User: What is the target, and where does the binder sit on it?

Model: It is a staphylococcal surface anchored protein, possibly a single domain of it. The site is helical, taking in target residues from Thr83 to Tyr95 in sequence and neighbouring stretches of helix.

User: The binder is a nanobody, numbered sequentially and not by an antibody scheme.

Target: MQQAQNVAGVDTVKSSANTLNGAMGTLRNSIQDNTATKNGQNYLDATERNKTNYNNAVDSANGVINATSNPNMDANAINQIATQVTSTKKCIRWYT

Starting design: EVQLVESGGGLVQPGGSLRLSCAASDYSITLFMAGWYRQAPGKGREFVAAISINGFTNYADSVKGRFTISRDNSKNTVYLQMNSLRAEDTAVYYCAAELDELSTERYWGQGTQVTVSS

In silico complex, binder last:
């Protein structure tokens, strides 16, 4: 029983670290085309509200990516920021 | 295969209201982006409104203030409330969606007729 608990605890920590790595990868991928997006016609034609929403999402993503001292951010929070980036980016494209 | 199921179209008098619904045929499908396009006879397909999974919205200028797009994430359903309808709103309304967070592939419904006539 205690041997299984110790193994489960180690596996949970490894699983949580892998999930966090996956979320960070998704987050980085969500903004990798930011320069192309902001130079594209869809962004240039977008409303100021839609531009602001997208830019705020990218700023949030960069804040997480560039932080060296935020070890408490969980994978769900990171994934929500990535979704905010992709969601606002989709909204920019759905004008025409 | 995924199908988008539209409902709520019909015949209505000018100034009237209709509510369109669009849902994926499979309850497990997520509408990461969804919205409505319309096509009147003899015209090209025109953007109407769109909503993202997080609730960000876009509207065509011609419908702002009269149409409201909304969604119920528990039902994977998107709604278009159309108020103050005009003859020029007469068209086939098509639901469109993107079903993946990163993909730009769009899926289309079969269309529902909205007719605004005296």
């Amino acid at each position: 029983m205690q041997q299984a608990q110790n193994v489960a605890g180690v596996d949970t920590v490894k699983s949580s670290a892998n999930t966090l790595n996956g979320a960070m990868g998704t987050l980085r991928n969500s903004i990798q085309d930011n320069t192309a997006t902001k130079n594209g016609q869809n962004y240039l034609d977008a409303t100021e509200r839609n531009k602001t929403n997208y830019n705020n999402a990218v700023d949030s993503a960069n804040g997480v990516i560039n932080a060296t001292s935020n070890p408490n951010m969980d994978a769900n929070a990171i994934n929500q920021i990535a979704t905010q980036v992709t969601s606002t980016k989709k909204c920019i494209r759905w004008y025409t | 295969e995924v199908q988008l199921v539209e409902s709520g179209g019909g015949l209505v008098q000018p100034g009237g209201s209709l509510r369109l619904s669009c849902a994926a045929s499979d309850y497990s499908i997520t509408l990461f982006m969804a919205g409505w396009y319309r096509q009147a006879p003899g015209k090209g397909r025109e953007f109407v409104a769109a909503i993202s999974i997080n609730g960000f919205t876009n509207y065509a200028d011609s419908v702002k203030g009269r149409f409201t797009i909304s969604r119920d994430n528990s039902k994977n359903t998107v709604y278009l409330q159309m108020n103050s309808l005009r003859a020029e709103d007469t068209a086939v309304y098509y639901c469109a969606a993107e079903l993946d967070e990163l993909s730009t592939e769009r899926y289309w419904g079969q269309g529902t007729q909205v007719t605004v006539s005296s």

How should I read the comparisons?

Model: All structures and outcomes here are predictions, which real binding may not follow. Each variant is built on and compared with the incumbent, the best design so far, initially your starting sequence.

User: What does M33L+D100Y do?

Model: The binder's Met33, in CDR1, lies against the target's Lys90, Cys91 and Trp94, while Asp100, in CDR3, hydrogen-bonds to Lys90 through its backbone. Computed binding goes down sharply, and the variant has no reliable placement. Branched leucine may fit worse than flexible methionine, or tyrosine may disturb the loop.

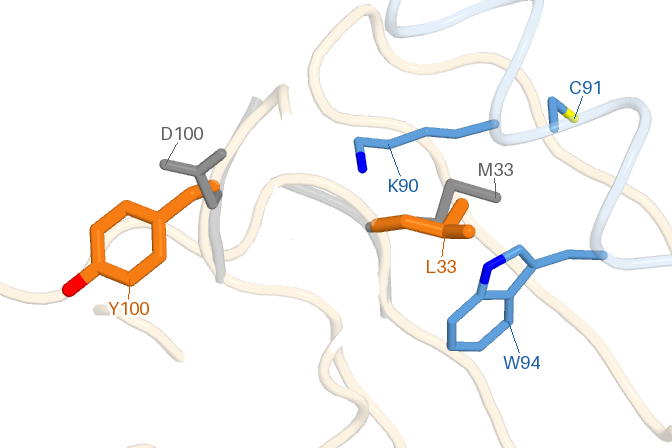
M33L+D100Y is overlaid on the earlier pose by target Lys90, Cys91 and Trp94, with old side chains gray, new ones orange and target residues blue. Each close-up shows one of several predicted models, with close polar atoms joined by dashes; the discussion ignores those that don't recur across predictions.

User: And G35R+A97R?

Model: Gly35 in CDR1 and Ala97 in CDR3 only graze the target's Trp94. The result is a large drop in computed binding, with no trustworthy pose. Long, positive side chains may lack room here, and the target's nearby Lys90 and Arg93 could repel them.

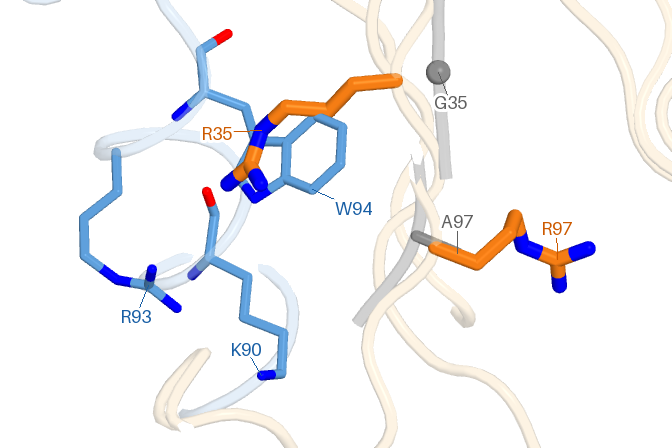
G35R+A97R is overlaid on the earlier pose by target Lys90, Arg93 and Trp94.

User: How about S52D+A96I?

Model: Ser52 in CDR2 rests on the target's Ser87, and Ala96 in CDR3 on its Trp94. Computed binding holds about level, so the incumbent stays. Asp52 adds a hydrogen bond to Ser87, and Ile96 still meets Trp94. The binder's Phe32 gains packing while its Phe47 and Phe56 lose some, so the changes may cancel.

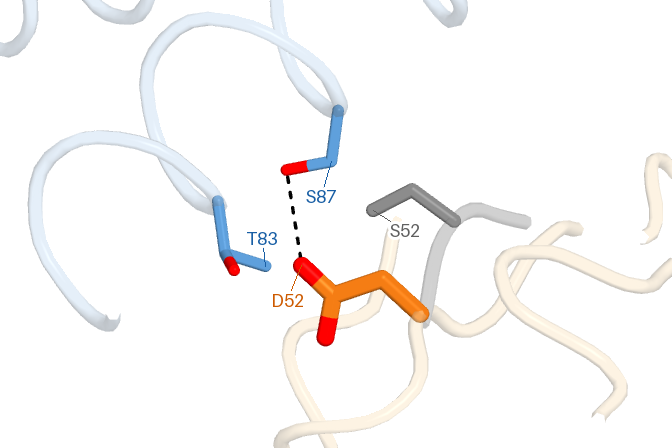
S52D is shown with target Thr83 and Ser87.

User: What happens with S103Y?

Model: The backbone of CDR3's Ser103 hydrogen-bonds to the target's Lys90. This replacement sends computed binding far down, and the pose becomes uncertain. Tyrosine has the same backbone atoms, so its bulk probably crowds the site or reshapes the loop.

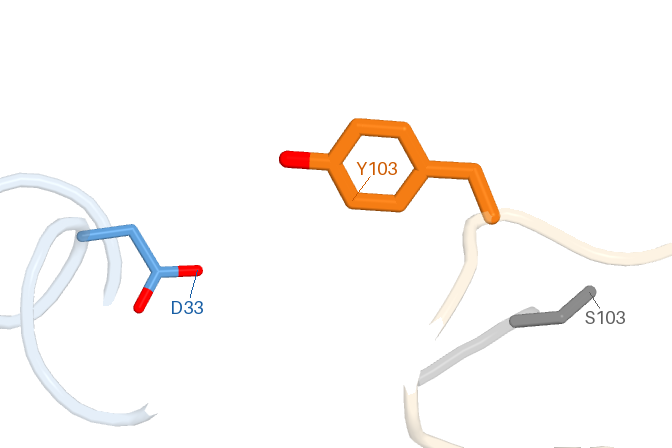
S103Y is overlaid on the earlier pose by target Asp33.

User: What about E98I?

Model: Glu98 in CDR3 forms salt bridges with the target's Lys90 and Arg93, and both hydrogen-bonds to and leans on Trp94. Computed binding goes down steeply, with no dependable pose. Isoleucine offers neither charge nor a side-chain hydrogen bond, which likely leaves this positive patch without its partner.

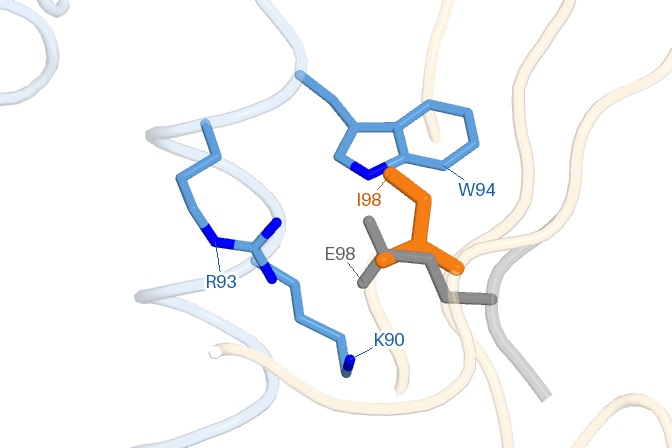
E98I is overlaid on the earlier pose by target Lys90, Arg93 and Trp94.

User: And E98L+E101T?

Model: Besides Glu98, this changes CDR3's Glu101, which hydrogen-bonds to the target's Thr83 and Thr86, rests on Thr86, and reaches Lys90 with its backbone. Again computed binding falls a long way, and no placement is convincing. Losing Glu98 could be explanation enough, so this says little about Thr101.

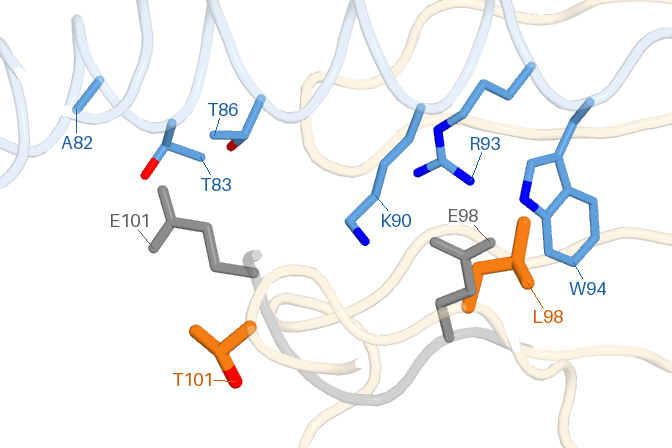
E98L+E101T is overlaid on the earlier pose by target Ala82, Thr83, Thr86, Lys90, Arg93 and Trp94.

User: How does T57I+D100N fare?

Model: Both old residues make backbone hydrogen bonds, Thr57 in CDR2 to the target's Arg49 and Asp100 to its Lys90. Computed binding goes down heavily, leaving the pose unresolved. Either bond could in principle survive a new side chain, so the contacts don't explain the loss.

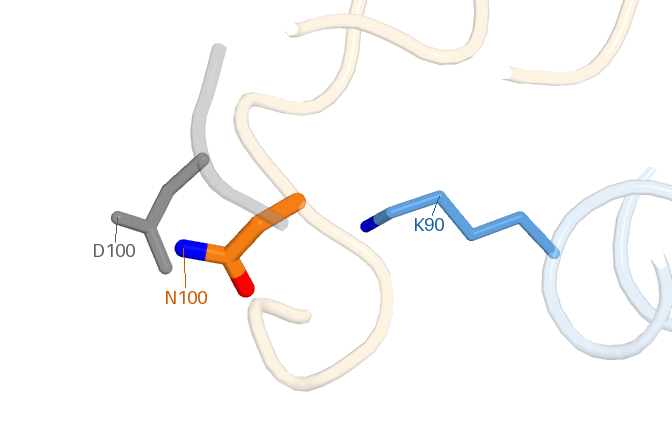
D100N is overlaid on the earlier pose by target Lys90.

User: What of F56L+S103F?

Model: Phe56 in CDR2 spreads over the target's Asn53, Gln84, Ser87 and Thr88, and Ser103 has its backbone bond to Lys90. This variant is far down in computed binding and cannot be placed reliably. A ring at 103 echoes S103Y, though leucine may also cover too little at 56.

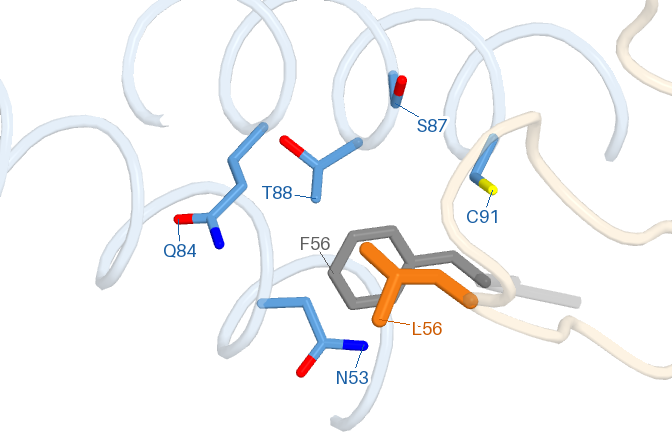
F56L is shown with target Asn53, Gln84, Ser87, Thr88 and Cys91.

User: And E98W?

Model: Tryptophan takes over from the glutamate that engages the target's Lys90, Arg93 and Trp94. Down goes computed binding, by a wide margin and without a credible pose. Rings can pair with positive side chains, but as with isoleucine and leucine, this apparently cannot substitute for the acid.

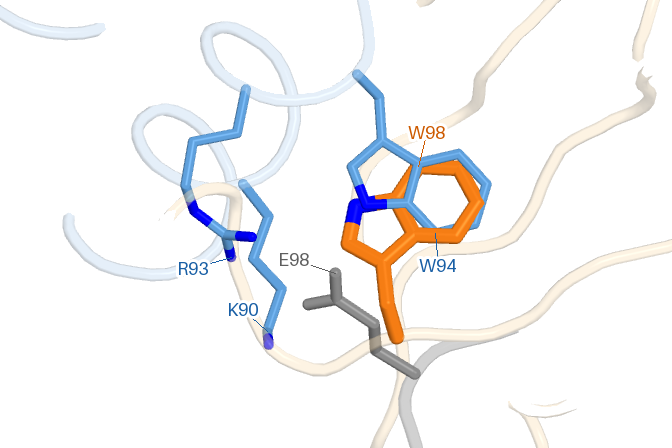
E98W is overlaid on the earlier pose by target Lys90, Arg93 and Trp94.

User: What does T57I do alone?

Model: Thr57's contact is the backbone hydrogen bond to the target's Arg49. Computed binding goes up, and this variant becomes the incumbent. Ile57 keeps the bond, and the binder's Phe56 loses touch with Gln84, so the contacts don't account for the gain. It does suggest that D100N caused the earlier pair's drop, perhaps because Asp100's charge suits the positive patch or helps shape CDR3.

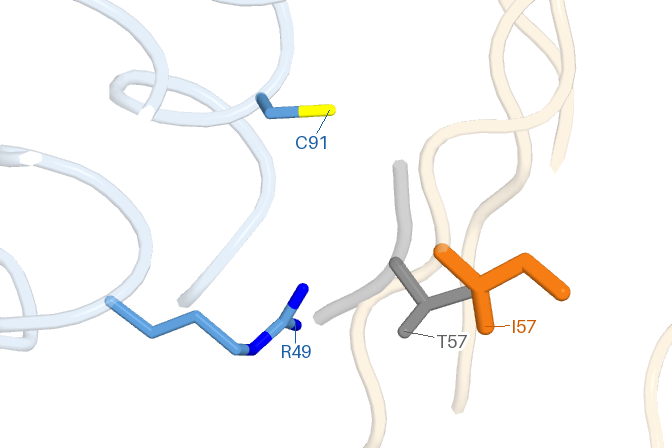
T57I is shown with target Arg49 and Cys91.

User: How about S52A+Y59T?

Model: In CDR2, Ser52 sits against the target's Ser87, and Tyr59 just brushes its Tyr95. Computed binding is essentially unchanged, and neither replacement is kept. Ala52 still meets Ser87, Thr59 has no lasting contact, and the binder's Asn54 shifts its hydrogen bond from Ser87 to Gln84. Neither old side chain seems essential.

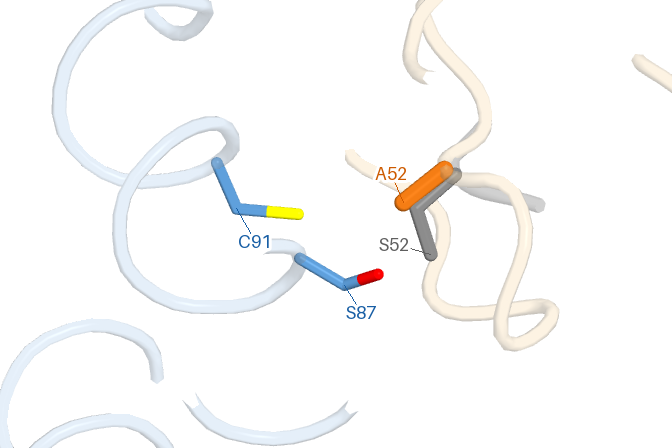
S52A is shown with target Ser87 and Cys91.

User: And N54Q+R106F?

Model: Asn54 in CDR2 touches the target's Thr83 and hydrogen-bonds to Ser87. Arg106 in CDR3 lies on Trp94, close to the like-charged Arg93. Computed binding goes down greatly, and no pose is dependable. Glutamine may be too long for the bond, or arginine's packing may outweigh its repulsion; the pair cannot separate these.

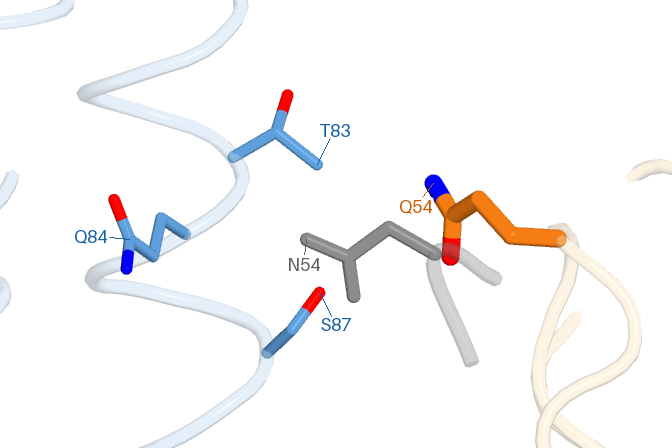
N54Q is shown with target Thr83, Gln84 and Ser87.

User: What happens with N58S+L102F?

Model: In the incumbent, CDR2's Asn58 hydrogen-bonds to the target's Asn50 and to the backbone of Cys91 and Trp94, and touches Tyr95. CDR3's Leu102 hardly reaches Thr86. Up goes computed binding, and both replacements join the incumbent.

Ser58 keeps the Asn50 bond and rests on Cys91, while Phe102 covers Thr26, Ser30 and Thr86. Elsewhere on the binder, Phe32 gains packing and framework Tyr37 bonds to Trp94's backbone. The ring's wider reach plausibly helps, though neither replacement is tested alone.

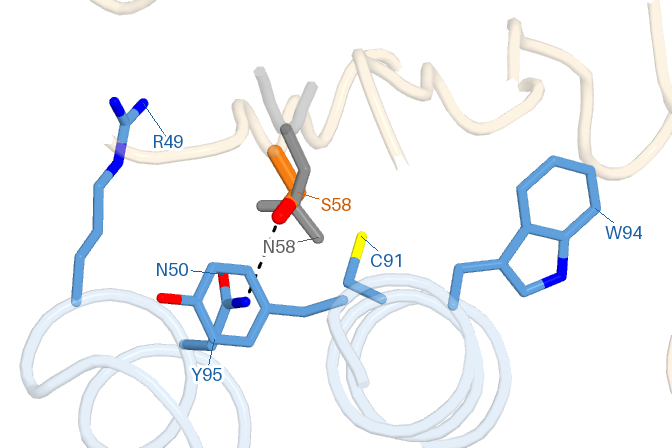
N58S is shown with target Arg49, Asn50, Cys91, Trp94 and Tyr95.

User: What about F56Y+E101P?

Model: Phe56 covers the target's Asn53, Gln84, Ser87 and Thr88, while Glu101 hydrogen-bonds to Thr83 and Thr86 and leans on the latter. Computed binding goes up, making this the incumbent. Tyr56 covers the same residues, and Pro101 keeps only the packing on Thr86. Proline may stiffen CDR3, or tyrosine's hydroxyl may suit its polar surroundings, but the contacts don't settle it.

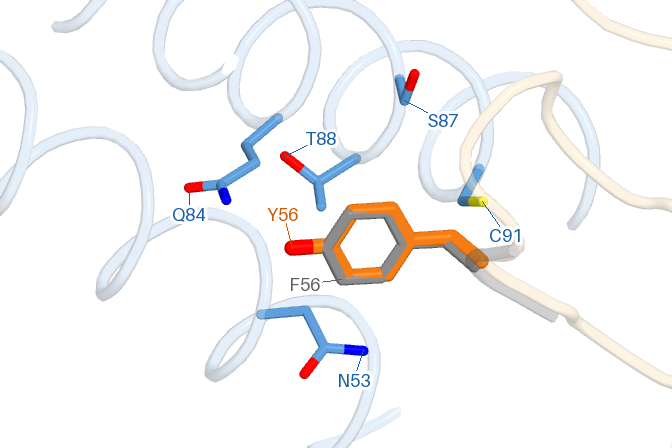
F56Y is shown with target Asn53, Gln84, Ser87, Thr88 and Cys91.

User: And A50K?

Model: Ala50 in CDR2 sits against the target's Trp94. The replacement brings computed binding down sharply. Lys50 touches Cys91 and Trp94 and bonds to Cys91's backbone, but the binder's Ser58 loses its bond to Asn50, and Tyr56 comes away from Gln84 and Ser87. A long, charged side chain in this snug spot probably displaces its neighbours.

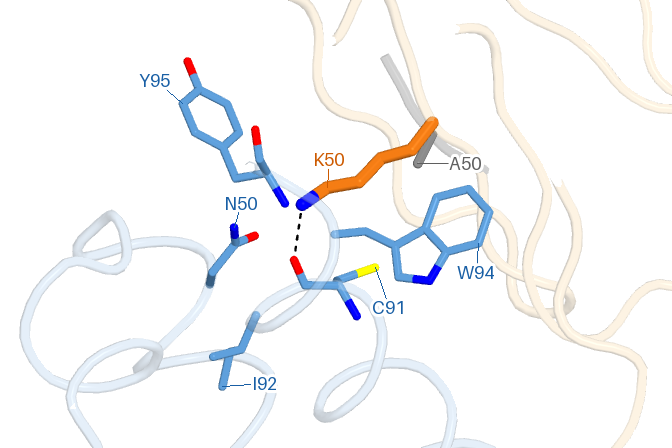
A50K is shown with target Asn50, Cys91, Ile92, Trp94 and Tyr95.

User: How does D100Y+P101D do?

Model: Asp100's backbone bonds to the target's Lys90, and Pro101 rests on its Thr86. There is a large fall in computed binding. Tyr100's backbone now bonds to Thr86, the backbones of the binder's Leu99 and Asp101 take up Lys90, and its Phe32 leaves Thr83, Thr86 and Ser87. The loop seems to shift, and an acid one position along apparently does not compensate.

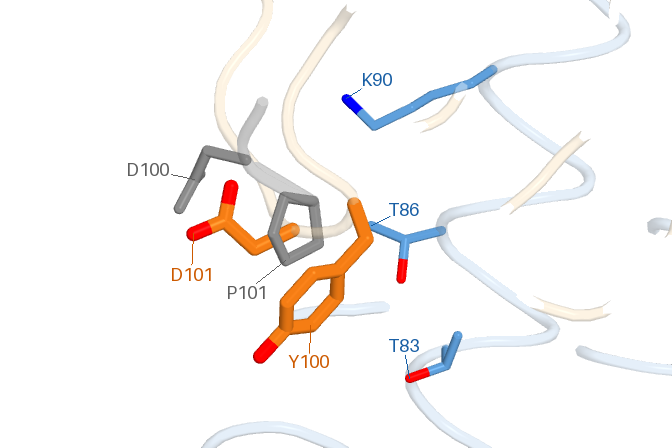
D100Y+P101D is shown with target Thr83, Thr86 and Lys90.

User: And Y56M+F102G?

Model: Tyr56 spans the target's Asn53, Gln84, Ser87 and Thr88, and Phe102 now spans Thr26, Asn29, Ser30 and Thr86. Computed binding goes far down. Met56 retains only Asn53 and Thr88, Gly102 makes no stable contact, and the binder's Phe32 loses packing. Despite new contacts from its Ile53, Leu99 and Asp100, removing both rings likely leaves too much surface uncovered.

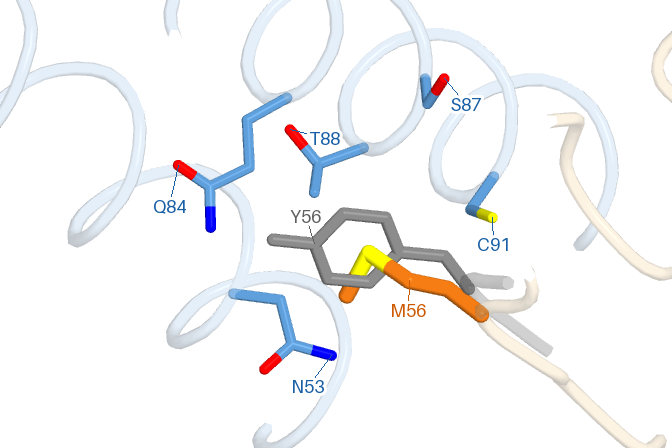
Y56M is shown with target Asn53, Gln84, Ser87, Thr88 and Cys91.

User: Which design comes out best overall?

Model: The one carrying F56Y+T57I+N58S+E101P+L102F. Its computed binding is far above the start's, and its interface is predicted with confidence.

Final design: EVQLVESGGGLVQPGGSLRLSCAASDYSITLFMAGWYRQAPGKGREFVAAISINGYISYADSVKGRFTISRDNSKNTVYLQMNSLRAEDTAVYYCAAELDPFSTERYWGQGTQVTVSS

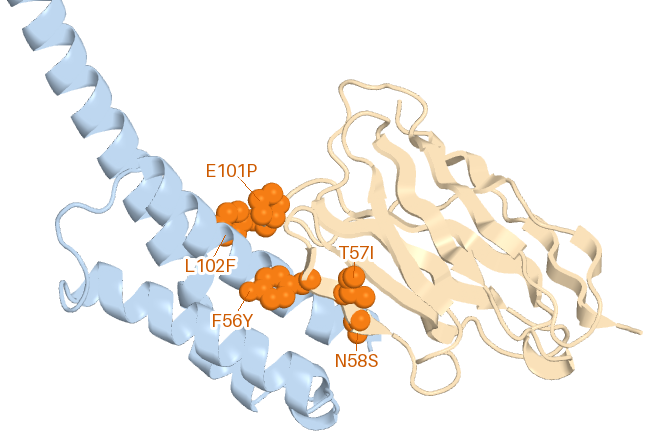
The whole final complex has the target in pale blue, the binder in pale orange and the side chains that differ from the start as orange spheres.

User: So what does this target want from a binder?

Model: The predictions favor an acid at binder position 98, facing the target's Lys90, Arg93 and Trp94. That tryptophan is also enclosed by the binder's Met33, Tyr37, Phe47, Ala50, Ala96 and Arg106. CDR3 presents its backbone to Lys90, and does best with aspartate at 100 and a small serine at 103.

They also favor rings across the helical surface: Phe32 near the target's Thr83 to Lys90, Tyr56 over Asn53 and Gln84 to Thr88, and Phe102 reaching Thr26 to Ser30. Small polar residues at 54 and 58 bond to Ser87 and Asn50. Ile57 helps by itself, whereas Tyr56, Ser58, Pro101 and Phe102 are supported only in pairs. Positions 52, 59 and 96 appear tolerant.

The clearest things to avoid are a hydrophobic residue at 98, a ring at 103 and lysine at 50. On evidence from paired replacements, the predictions also disfavor losing Asp100, placing arginines at 35 and 97, and removing the rings at 56 and 102.